Interviewer: The target is Hfq, an RNA-binding protein from Bacillus.

Target sequence, whose residues carry no prefix below: MEETKLKVLQKERNRNRNRNRNTVSLQEKLLQEAMQEKKNVTLILLKGFHIKGTIQGYDLYSILIEAEGKQQLVYKHAISTIRF

Starting antibody, heavy chain (H:) and light chain (L:), each numbered sequentially: VH: QVQLVQSGAEVKKPGASVKVSCKASGYTFKNYHMSWVRQAPGQGIEWMGWILPLVDHTNYAQKVQGRVTMTTDRSTSTAYMDLRSLRSDDTAVYYCARGLRMVFPDGGEGHGFDVWGQGTTVTVSS VL: DVVMTQSPLSLPVTLGQPASISCRSSQSLLHEQYGNLLNWFQQRPGQSPRRLIYKVSNRASGVPDRFSGSGSGTDFTLKISRVEAEDVGFYYCMQELQLPLTFGGGTKVEIK

This is the structural model for those sequences.
């Protein structure tokens, strides 16, 4: 009985992890919404620089932002905060 | 049909440079990173770096930093890898491979290395 | 850099029998958004590599269902349920979690 319950609980936990791997994270949802709605966002970099602009695209590593008519690629690991 | 076609084999002497081309067709060239890797004879695969043609942004592996330049010509959908100051241990088959796709408002996703070029053998010998 | 270690280095198999290849990473490959970012490639003799599996267990287009991947964190496995003659060659894992992208050292599959 207890072994069977533990096995079921572990199975549910594994299913939840698989669902989480396949679901859009909060970060990706916010990036997608900002991009779709053409929001003016602020990227606050670890070194303190602010980039205000619109998100044009993103991938696993980076955000493509347009600021003052110019596009630039900003690596996510250089960003401390995204202000939507 | 997505295709990557590379330039032909090269024989070089130590200290020379080599520039390998990779012509892409069948997809939106600028939206995908283009990776370059190499495989020395009887060895595994080593990533050299990549370029995103949309903005000409590069990231190079530390081992080749300072000796490599990756560029693209968007008008011909062609990527280039220029390796300078060649040494005998640069002898390898060099591959281009289509990398990670950037996500845009119109959708589309792609995981990297789904399409590879046929390879370009570079031999560095005295 | 993330170090990728494959075992075995050489895998002689009998036609029609299963084969299993192990890949270990020096750190977890789990991304909080995308899951484990581990891919598998096949390189037949004299050919370019081709992608077999992406994100641990997703078969690339055109890859037979006898190939399957599993694992999480730092431990991953590629299985061939029934080895065929065309499966001879080298198999590589690759991590896509962080730059530089790194490959395992390879596993040579050959028929006994």
């Amino acid at each position: 009985m207890e072994e069977t319950k533990l096995k079921v609980l572990q199975k549910e936990r594994n299913r939840n992890r698989n669902r989480n791997r396949n679901t859009v994270s909060l970060q990706e949802k916010l990036l997608q919404e900002a991009m779709q709605e053409k929001k003016n966002v602020t990227l606050i970099l670890l070194k303190g620089f602010h980039i205000k602009g619109t998100i044009q695209g993103y991938d696993l590593y980076s955000i493509l932002i347009e600021a003052e008519g110019k596009q630039q690629l900003v690596y996510k690991h250089a960003i401390s905060t995204i202000r939507f | 049909q997505v295709q990557l076609v590379q330039s032909g084999a090269e024989v070089k002497k130590p200290g020379a440079s080599v520039k390998v081309s990779c012509k892409a067709s069948g997809y939106t060239f600028k939206n995908y990173h283009m990776s370059w890797v190499r495989q020395a004879p009887g060895q595994g695969i080593e990533w050299m770096g990549w370029i995103l043609p949309l903005v000409d942004h590069t990231n190079y592996a530390q081992k080749v930093q300072g000796r490599v330049t990756m560029t693209t010509d968007r008008s011909t959908s062609t990527a280039y890898m220029d390796l300078r100051s060649l040494r005998s241990d640069d002898t390898a088959v060099y591959y281009c491979a289509r990398g990670l796709r950037m996500v845009f408002p119109d959708g589309g996703e792609g995981h990297g290395f789904d399409v590879w070029g046929q390879g370009t053998t570079v031999t560095v010998s005295s | 850099d993330v170090v990728m270690t494959q075992s075995p280095l050489s895998l002689p198999v009998t036609l029609g029998q299963p084969a299993s290849i192990s890949c270990r990473s020096s750190q977890s490959l789990l991304h909080e958004q995308y899951g484990n970012l581990l891919n598998w490639f096949q390189q037949r003799p004299g050919q370019s590599p081709r992608r077999l599996i992406y994100k641990v267990s997703n078969r690339a287009s055109g890859v037979p269902d006898r190939f399957s991947g599993s694992g999480s964190g730092t431990d991953f496995t590629l299985k061939i349920s029934r080895v065929e003659a065309e499966d001879v060659g080298f198999y590589y894992c690759m991590q896509e979690l962080q730059l530089p992208l790194t490959f395992g050292g390879g596993t040579k599959v050959e028929i006994k």

Structures and effects on binding alike are computed from models, and no experiment has tested them. The first design combines three swaps: H:L52Y in CDR-H2, H:F104L in CDR-H3 and L:Y34I in CDR-L1. How does it compare with the start?

Designer: The trio is predicted to be neutral, so the starting antibody remains the current lead. H:Leu52 rests against Leu73, and the tyrosine finds no steady partner there. H:Phe104 only grazes Met35, Gln56, Gly57 and Leu64; leucine keeps all but Leu64. L:Ile34 stays against Leu60, as L:Tyr34 does. Because the swaps come together, a gain in one could hide a loss in another.

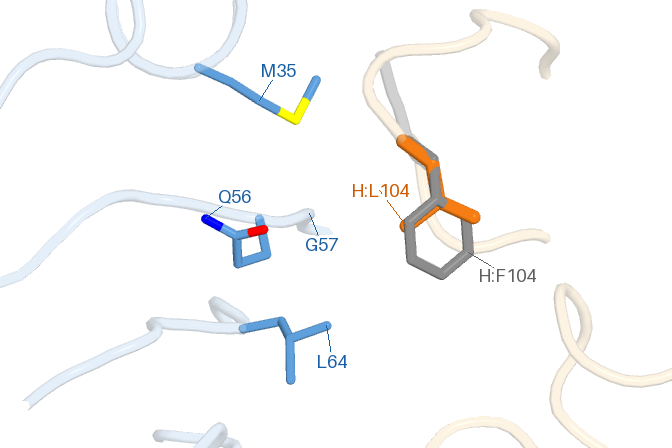
Close-up of H:F104L, with the old side chain in gray, the new one in orange and Hfq's Met35, Gln56, Gly57 and Leu64 in blue. Here and below, any dashes link polar atoms that lie close in one sampled model; only those that persist from model to model count as bonds in the text.

Interviewer: Next come H:M102F in CDR-H3 with L:L97F and L:L99F in CDR-L3. What do three phenylalanines do?

Designer: Together they are predicted to bind worse, and the lead stands. The direct contacts look intact: H:Met102 already lies against Gly57, Tyr58, Leu64 and Leu73, and phenylalanine adds Asp59. L:Phe99 keeps Tyr61 and Tyr75, while position L:97 merely brushes Tyr61 either way. Elsewhere, H:Asn59 loses its hydrogen bond to Tyr75 and L:His31 leaves Leu60, though the light chain gains hydrogen bonds to Asn20, Arg21 and Lys76. One possibility is that the added bulk fits poorly, but no single swap can be blamed.

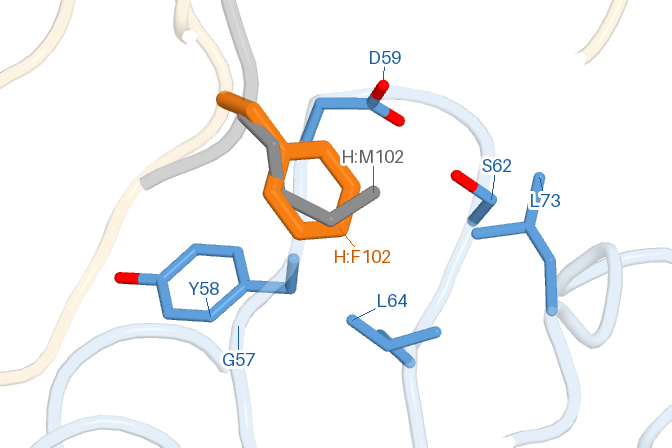
Close-up of H:M102F, with Hfq's Gly57, Tyr58, Asp59, Ser62, Leu64 and Leu73.

Interviewer: H:V103E puts a negative charge into CDR-H3. Does Hfq tolerate it?

Designer: Predicted affinity is lower, so valine stays. Both residues lie against Tyr58 and share a backbone-to-backbone hydrogen bond with it, so the contacts themselves don't explain the drop. A likely reason is that a charged side chain suits the face of Tyr58 less well than a small nonpolar one.

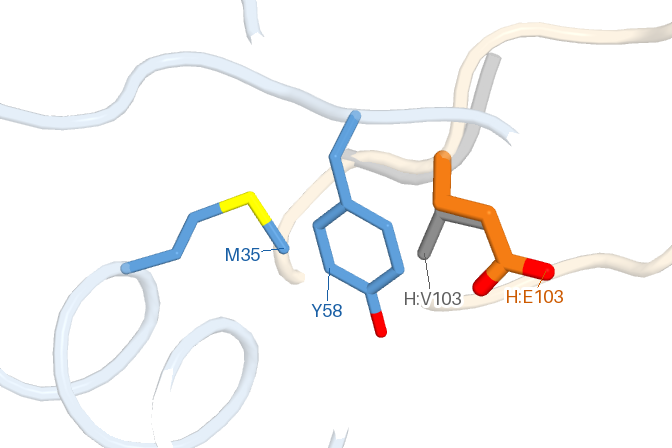
Close-up of H:V103E, with Hfq's Met35 and Tyr58.

Interviewer: And H:L100P, also in CDR-H3?

Designer: Predicted binding is unchanged, and the lead keeps its leucine. That is surprising on contacts alone: H:Leu100 leans on Asp59, Leu60 and Tyr61, whereas proline only skims Tyr61, and H:His57 loses its hydrogen bond to Tyr75. The model doesn't show what compensates.

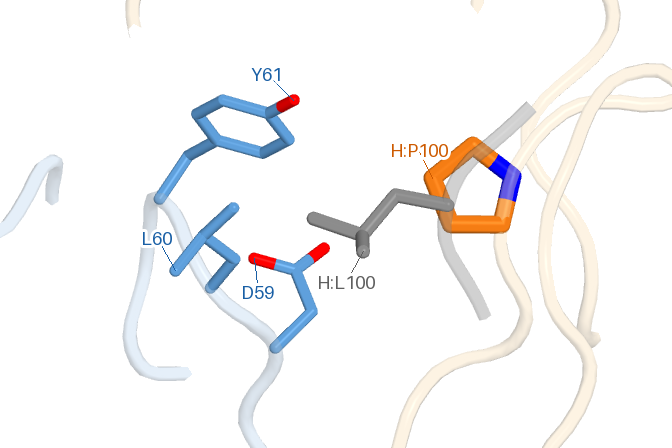
Close-up of H:L100P, with Hfq's Asp59, Leu60 and Tyr61.

Interviewer: The next design returns to CDR-L1 with L:Y34N alone. What does a small polar group do there?

Designer: It is predicted to be neutral, and the lead doesn't change. L:Asn34 still sits against Leu60, as the tyrosine does. Nearby, L:Leu30 reaches Arg19 and L:Asn36 gains hydrogen bonds to Asn20, yet these additions bring no predicted benefit.

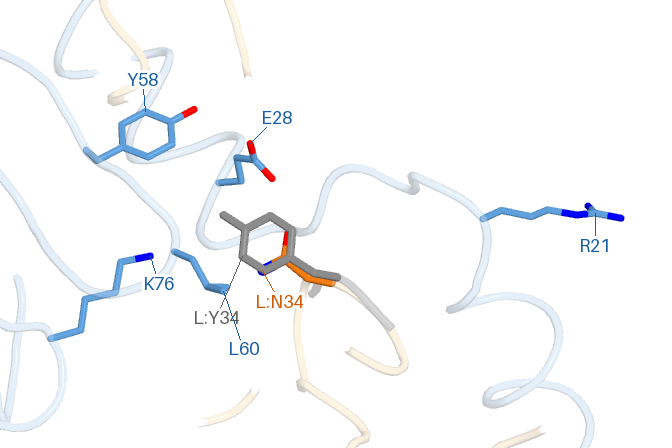
Close-up of L:Y34N, with Hfq's Arg21, Glu28, Tyr58, Leu60 and Lys76.

Interviewer: What if the same residue shrinks further, with L:Y34S?

Designer: Again there is no predicted change, and the lead holds. Serine only just reaches Leu60, and H:Asn59 drops its hydrogen bond to Tyr75. The likely inference is that the tyrosine's contact with Leu60 contributes little.

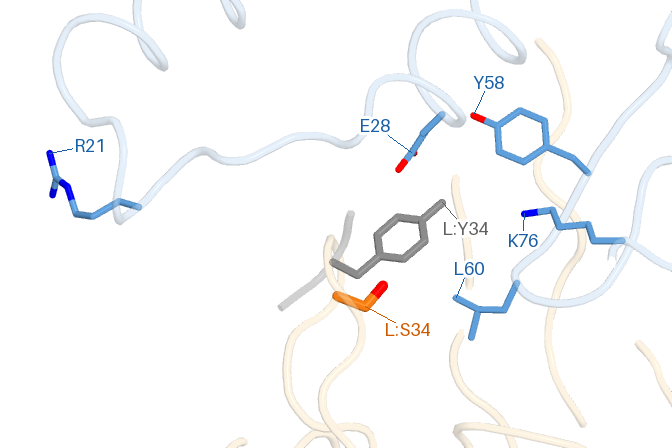
Close-up of L:Y34S, with Hfq's Arg21, Glu28, Tyr58, Leu60 and Lys76.

Interviewer: H:N59G tests that hydrogen bond in CDR-H2 directly. What happens?

Designer: Predicted affinity stays level, and the lead retains asparagine. H:Asn59 hydrogen-bonds to Tyr75; glycine, with no side chain to offer, just grazes it. L:Gln33 also moves off Ser25. The bond appears to add little in this setting.

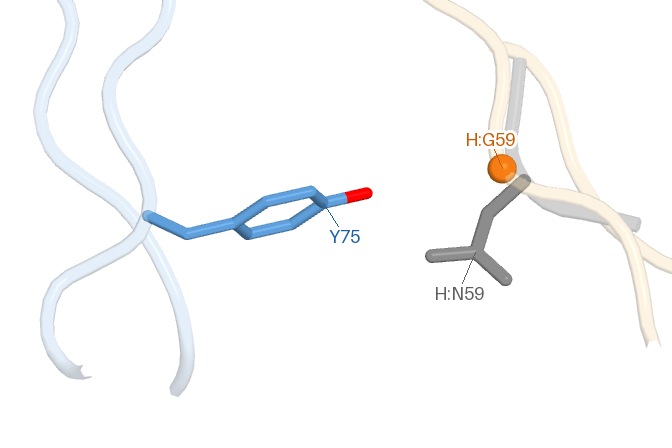
Close-up of H:N59G, with Hfq's Tyr75.

Interviewer: Back to CDR-L1 for L:Y34V. Does a compact, greasy side chain do anything different?

Designer: It is another neutral prediction, with no change of lead. Valine rests against Leu60 just as tyrosine does. Aromatic, polar or aliphatic, the uncharged residues tried alone here come out alike, which fits a site where Leu60 offers only a modest foothold.

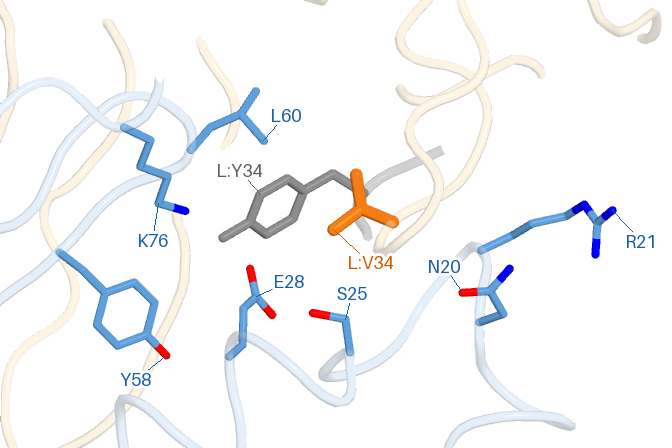
Close-up of L:Y34V, with Hfq's Asn20, Arg21, Ser25, Glu28, Tyr58, Leu60 and Lys76.

Interviewer: H:L54H swaps a greasy residue in CDR-H2 for a polar ring. How does it fare?

Designer: This design is predicted to bind better and becomes the current lead. H:Leu54 scarcely meets Leu64, while H:His54 forms a hydrogen bond to Gln71. H:Leu52 loses its contact with Leu73, evidently at no net cost. The plausible reason is that a polar side chain can satisfy polar Gln71, which leucine cannot.

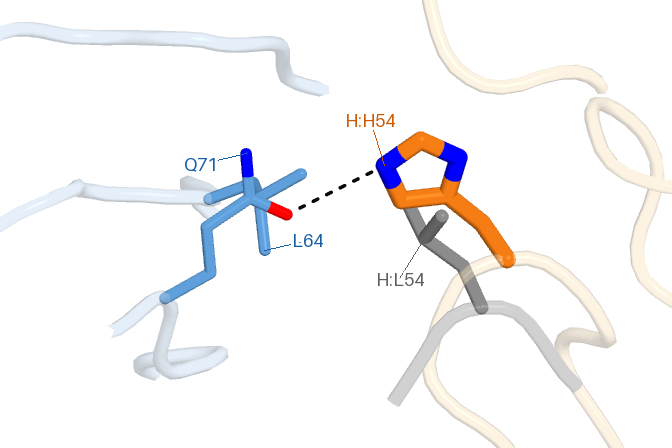
Close-up of H:L54H, with Hfq's Leu64 and Gln71.

Interviewer: On that new lead, H:F104L is tried by itself. Does it behave as it does in the opening trio?

Designer: No. Here it is predicted to be deleterious, and phenylalanine stays. Leucine keeps light contact with Met35, Gln56 and Gly57 but misses Leu64. Losing the larger aromatic surface may be the cost. In the trio, a partner swap may mask that cost, or it may depend on H:His54; the predictions don't separate the two.

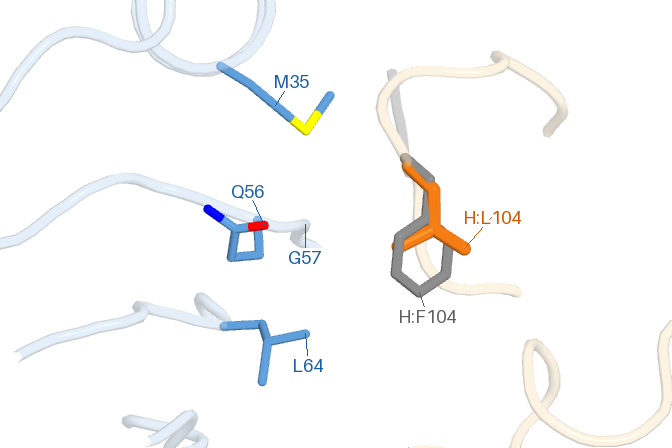
Close-up of H:F104L, with Hfq's Met35, Gln56, Gly57 and Leu64.

Interviewer: L:Y34K now brings a positive charge to CDR-L1. What does it find?

Designer: Predicted binding is improved, and L:Lys34 joins H:His54 in the lead. The tyrosine's contact with Leu60 gives way to a salt bridge with Glu28. Opposite charges attract, which is the likely source of the gain. In the same model, H:Met102 also reaches Asp59, and H:Phe104 settles more firmly against Gln56 and Leu64.

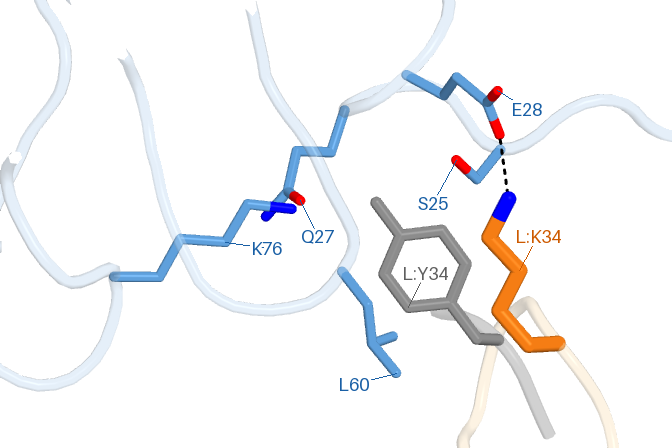
Close-up of L:Y34K, with Hfq's Ser25, Gln27, Glu28, Leu60 and Lys76.

Interviewer: The next design takes both positions back, with H:H54L and L:K34Y, and adds H:G112A in CDR-H3. Where does that leave it?

Designer: Predicted affinity is much lower, so the lead keeps all three of its residues. The hydrogen bond from H:His54 to Gln71 disappears, as does the salt bridge to Glu28, and H:Phe104 loosens from Gln56 and Leu64. H:His57 also gives up its hydrogen bond to Tyr75. Position H:112 has no steady contact before or after. The lost polar and charged pairings probably matter, though the three swaps can't be weighed separately.

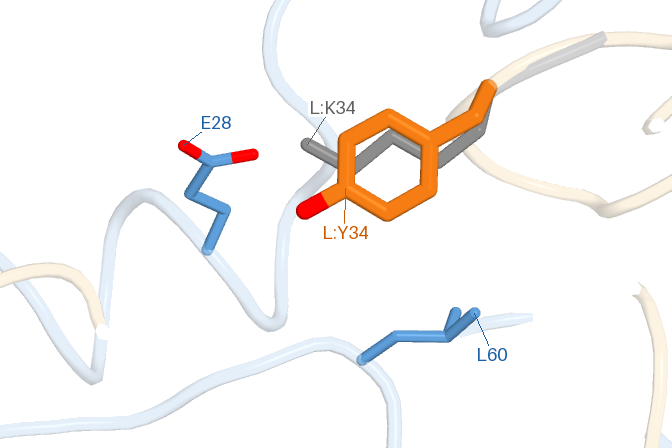
Close-up of L:K34Y, with the old binder laid onto the new pose and Hfq's Glu28 and Leu60 shown.

Interviewer: Now H:V103A in CDR-H3, L:K34R in CDR-L1 and L:L99P in CDR-L3 arrive together. What is the result?

Designer: The combination is predicted to be beneficial and becomes the current lead. H:Ala103 keeps valine's contact and backbone hydrogen bond with Tyr58. L:Arg34 holds the salt bridge with Glu28 and also lies along Leu60, despite having the like charge of Lys76 nearby. L:Pro99 stays against Tyr61 but leaves Tyr75. Around them, H:Glu109 gains contact with Asp59 and a hydrogen bond to the backbone of Leu60, and H:His111 bonds to Asn22. Against that, H:His33 loses Asp59 and H:His54 loses Gln71. Arginine's retained positive charge fits the gain, but the credit belongs to the group.

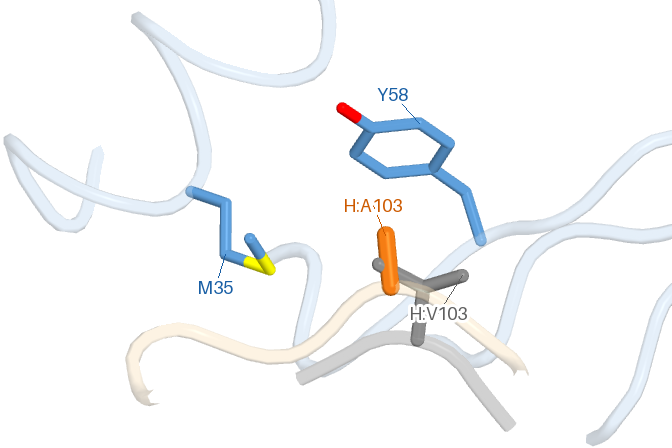
Close-up of H:V103A, with Hfq's Met35 and Tyr58.

Interviewer: H:M102F returns, this time with L:E96S and L:P99L in CDR-L3. Does the new background help it?

Designer: This design is predicted to bind far worse, and the lead is untouched. In the lead, H:Met102 covers Gly57, Tyr58, Asp59 and Leu64, L:Glu96 makes a backbone hydrogen bond to Tyr61, and L:Pro99 touches the same tyrosine. The model can't place the three replacements reliably, so their contacts can't explain the fall, nor can it be pinned on one swap.

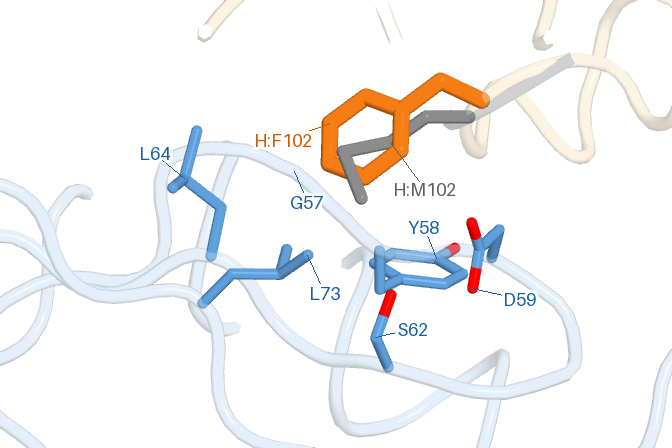
Close-up of H:M102F, with Hfq's Gly57, Tyr58, Asp59, Ser62, Leu64 and Leu73.

Interviewer: H:L100Y offers a larger, aromatic residue where proline was tried before. Is it an improvement?

Designer: Predicted binding is reduced, and leucine remains. Tyrosine touches the same three residues, Asp59, Leu60 and Tyr61, and H:Glu109 even gains Tyr58. The contact pattern therefore gives no reason for the loss; tyrosine's extra size may be unwelcome here.

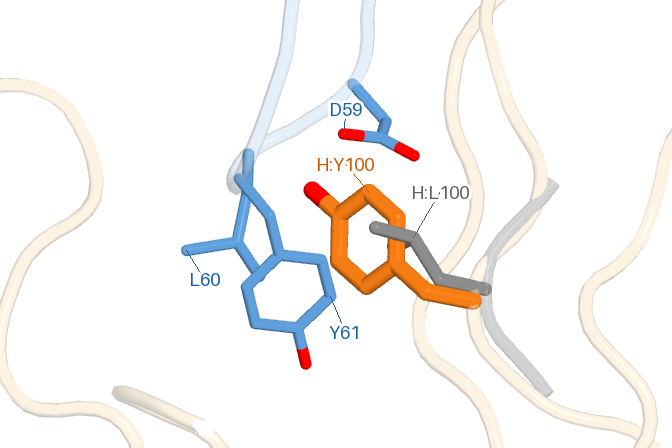
Close-up of H:L100Y, with Hfq's Asp59, Leu60 and Tyr61.

Interviewer: L:Q98E adds a negative charge in CDR-L3. Does it matter?

Designer: It is predicted to make no real difference, and the lead keeps glutamine. Either residue only glances off Tyr61, so a change of charge has little to act on. L:Leu30 does lose its contact with Arg19.

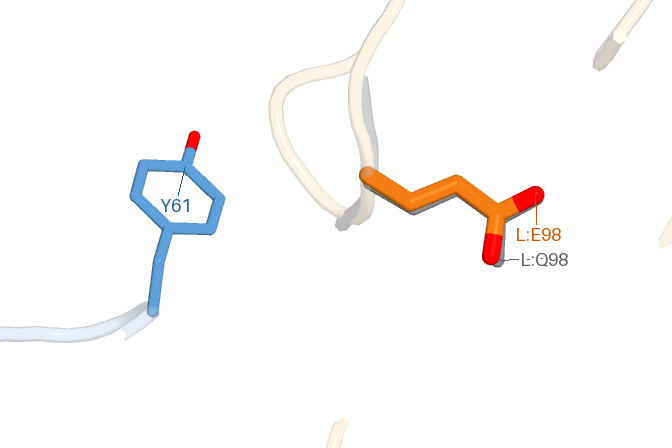
Close-up of L:Q98E, with Hfq's Tyr61.

Interviewer: Three heavy-chain swaps follow: H:H54N and H:H57F in CDR-H2, and H:F104Y in CDR-H3. How do they do?

Designer: As a set they are predicted to be strongly deleterious, and none is kept. H:Phe57 still covers Leu73 and Tyr75 but can't replace histidine's hydrogen bond to Tyr75. H:Tyr104 holds Gly57 and lets go of Gln56, and H:Asn54 loses a faint touch on Gln71. Hydrogen bonds from H:Asn59 to Tyr75 and from H:His111 to Asn22 vanish too. Lost polar pairing is a reasonable suspect, but the swaps aren't tested singly.

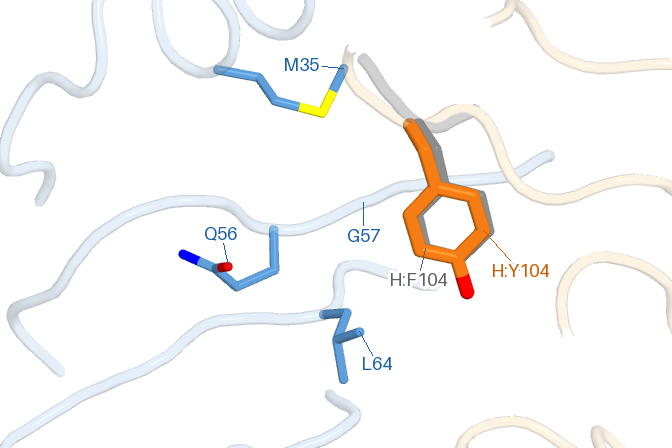
Close-up of H:F104Y, with Hfq's Met35, Gln56, Gly57 and Leu64.

Interviewer: H:E109T removes a negative charge from CDR-H3, close to acidic residues on Hfq. Does that relieve anything?

Designer: Quite the opposite: predicted affinity is far lower, and glutamate stays. H:Glu109 does sit near the like charges of Glu28 and Asp59, but it also lies against Asp59 and hydrogen-bonds to the backbone of Leu60. The model gives no dependable position for the threonine. A fair inference is that the shorter side chain can't supply what glutamate does.

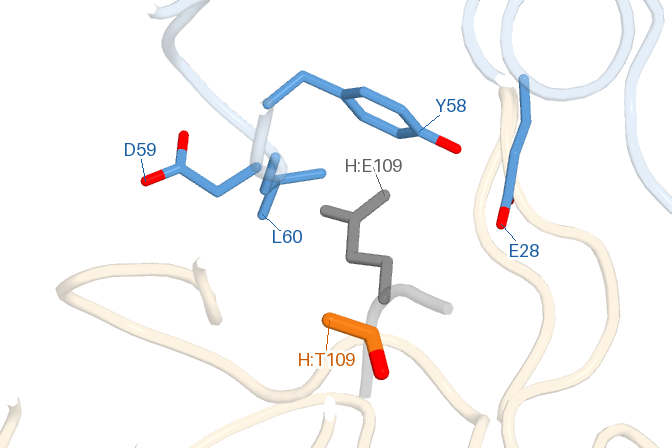
Close-up of H:E109T, with Hfq's Glu28, Tyr58, Asp59 and Leu60.

Interviewer: Which design ends up ahead?

Designer: The one carrying H:L54H, H:V103A, L:Y34R and L:L99P. It is predicted to bind far better than the start, with moderate confidence in its modelled interface.

Sequence of the overall best design: VH: QVQLVQSGAEVKKPGASVKVSCKASGYTFKNYHMSWVRQAPGQGIEWMGWILPHVDHTNYAQKVQGRVTMTTDRSTSTAYMDLRSLRSDDTAVYYCARGLRMAFPDGGEGHGFDVWGQGTTVTVSS VL: DVVMTQSPLSLPVTLGQPASISCRSSQSLLHEQRGNLLNWFQQRPGQSPRRLIYKVSNRASGVPDRFSGSGSGTDFTLKISRVEAEDVGFYYCMQELQPPLTFGGGTKVEIK

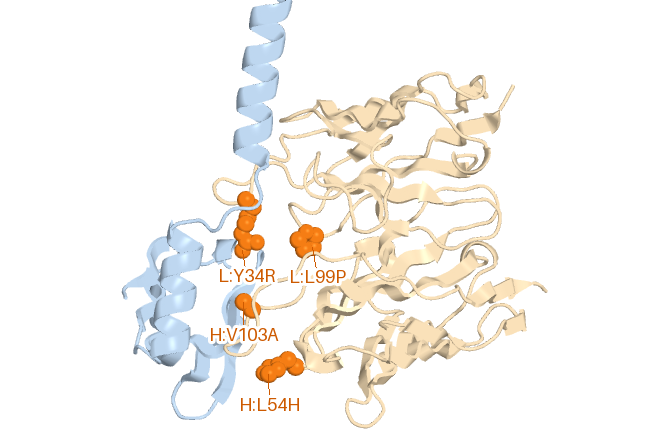
The whole final complex, with Hfq in pale blue, the antibody in pale orange and the side chains that differ from the start as orange spheres.

Interviewer: So what does this target want from a binder?

Designer: The predictions favor a positive charge at L:34, facing Glu28. Lysine gains on its own, arginine sits in a winning group, and the uncharged residues tried alone are neutral. They also favor glutamate at H:109, where nearby acidic residues might wrongly suggest removing it.

Against Tyr58, H:103 should stay small and uncharged: glutamate is predicted to hurt, while alanine is accepted within a winning group. Next to it, H:104 favors phenylalanine, since leucine alone costs predicted affinity on the improved background. Leucine serves well at H:100; proline is neutral on the start and tyrosine is worse on a later lead. Methionine at H:102 looks safer than phenylalanine, but both tests of that swap include other changes.

Histidine at H:54 is predicted to help when introduced, though its hydrogen bond to Gln71 is missing from the final model, so the reason is less certain than the result. Histidine at H:57 pairs with Tyr75 and seems worth keeping, with the caveat that its replacement is tested only in a group. By contrast, H:59 and L:98 look forgiving.

What to avoid, then, is a negative charge against Tyr58, extra bulk at H:100, and the loss of the charged partner for Glu28. A contact count can mislead as well: several swaps keep their contacts and still look worse, while H:L100P loses some and looks no different.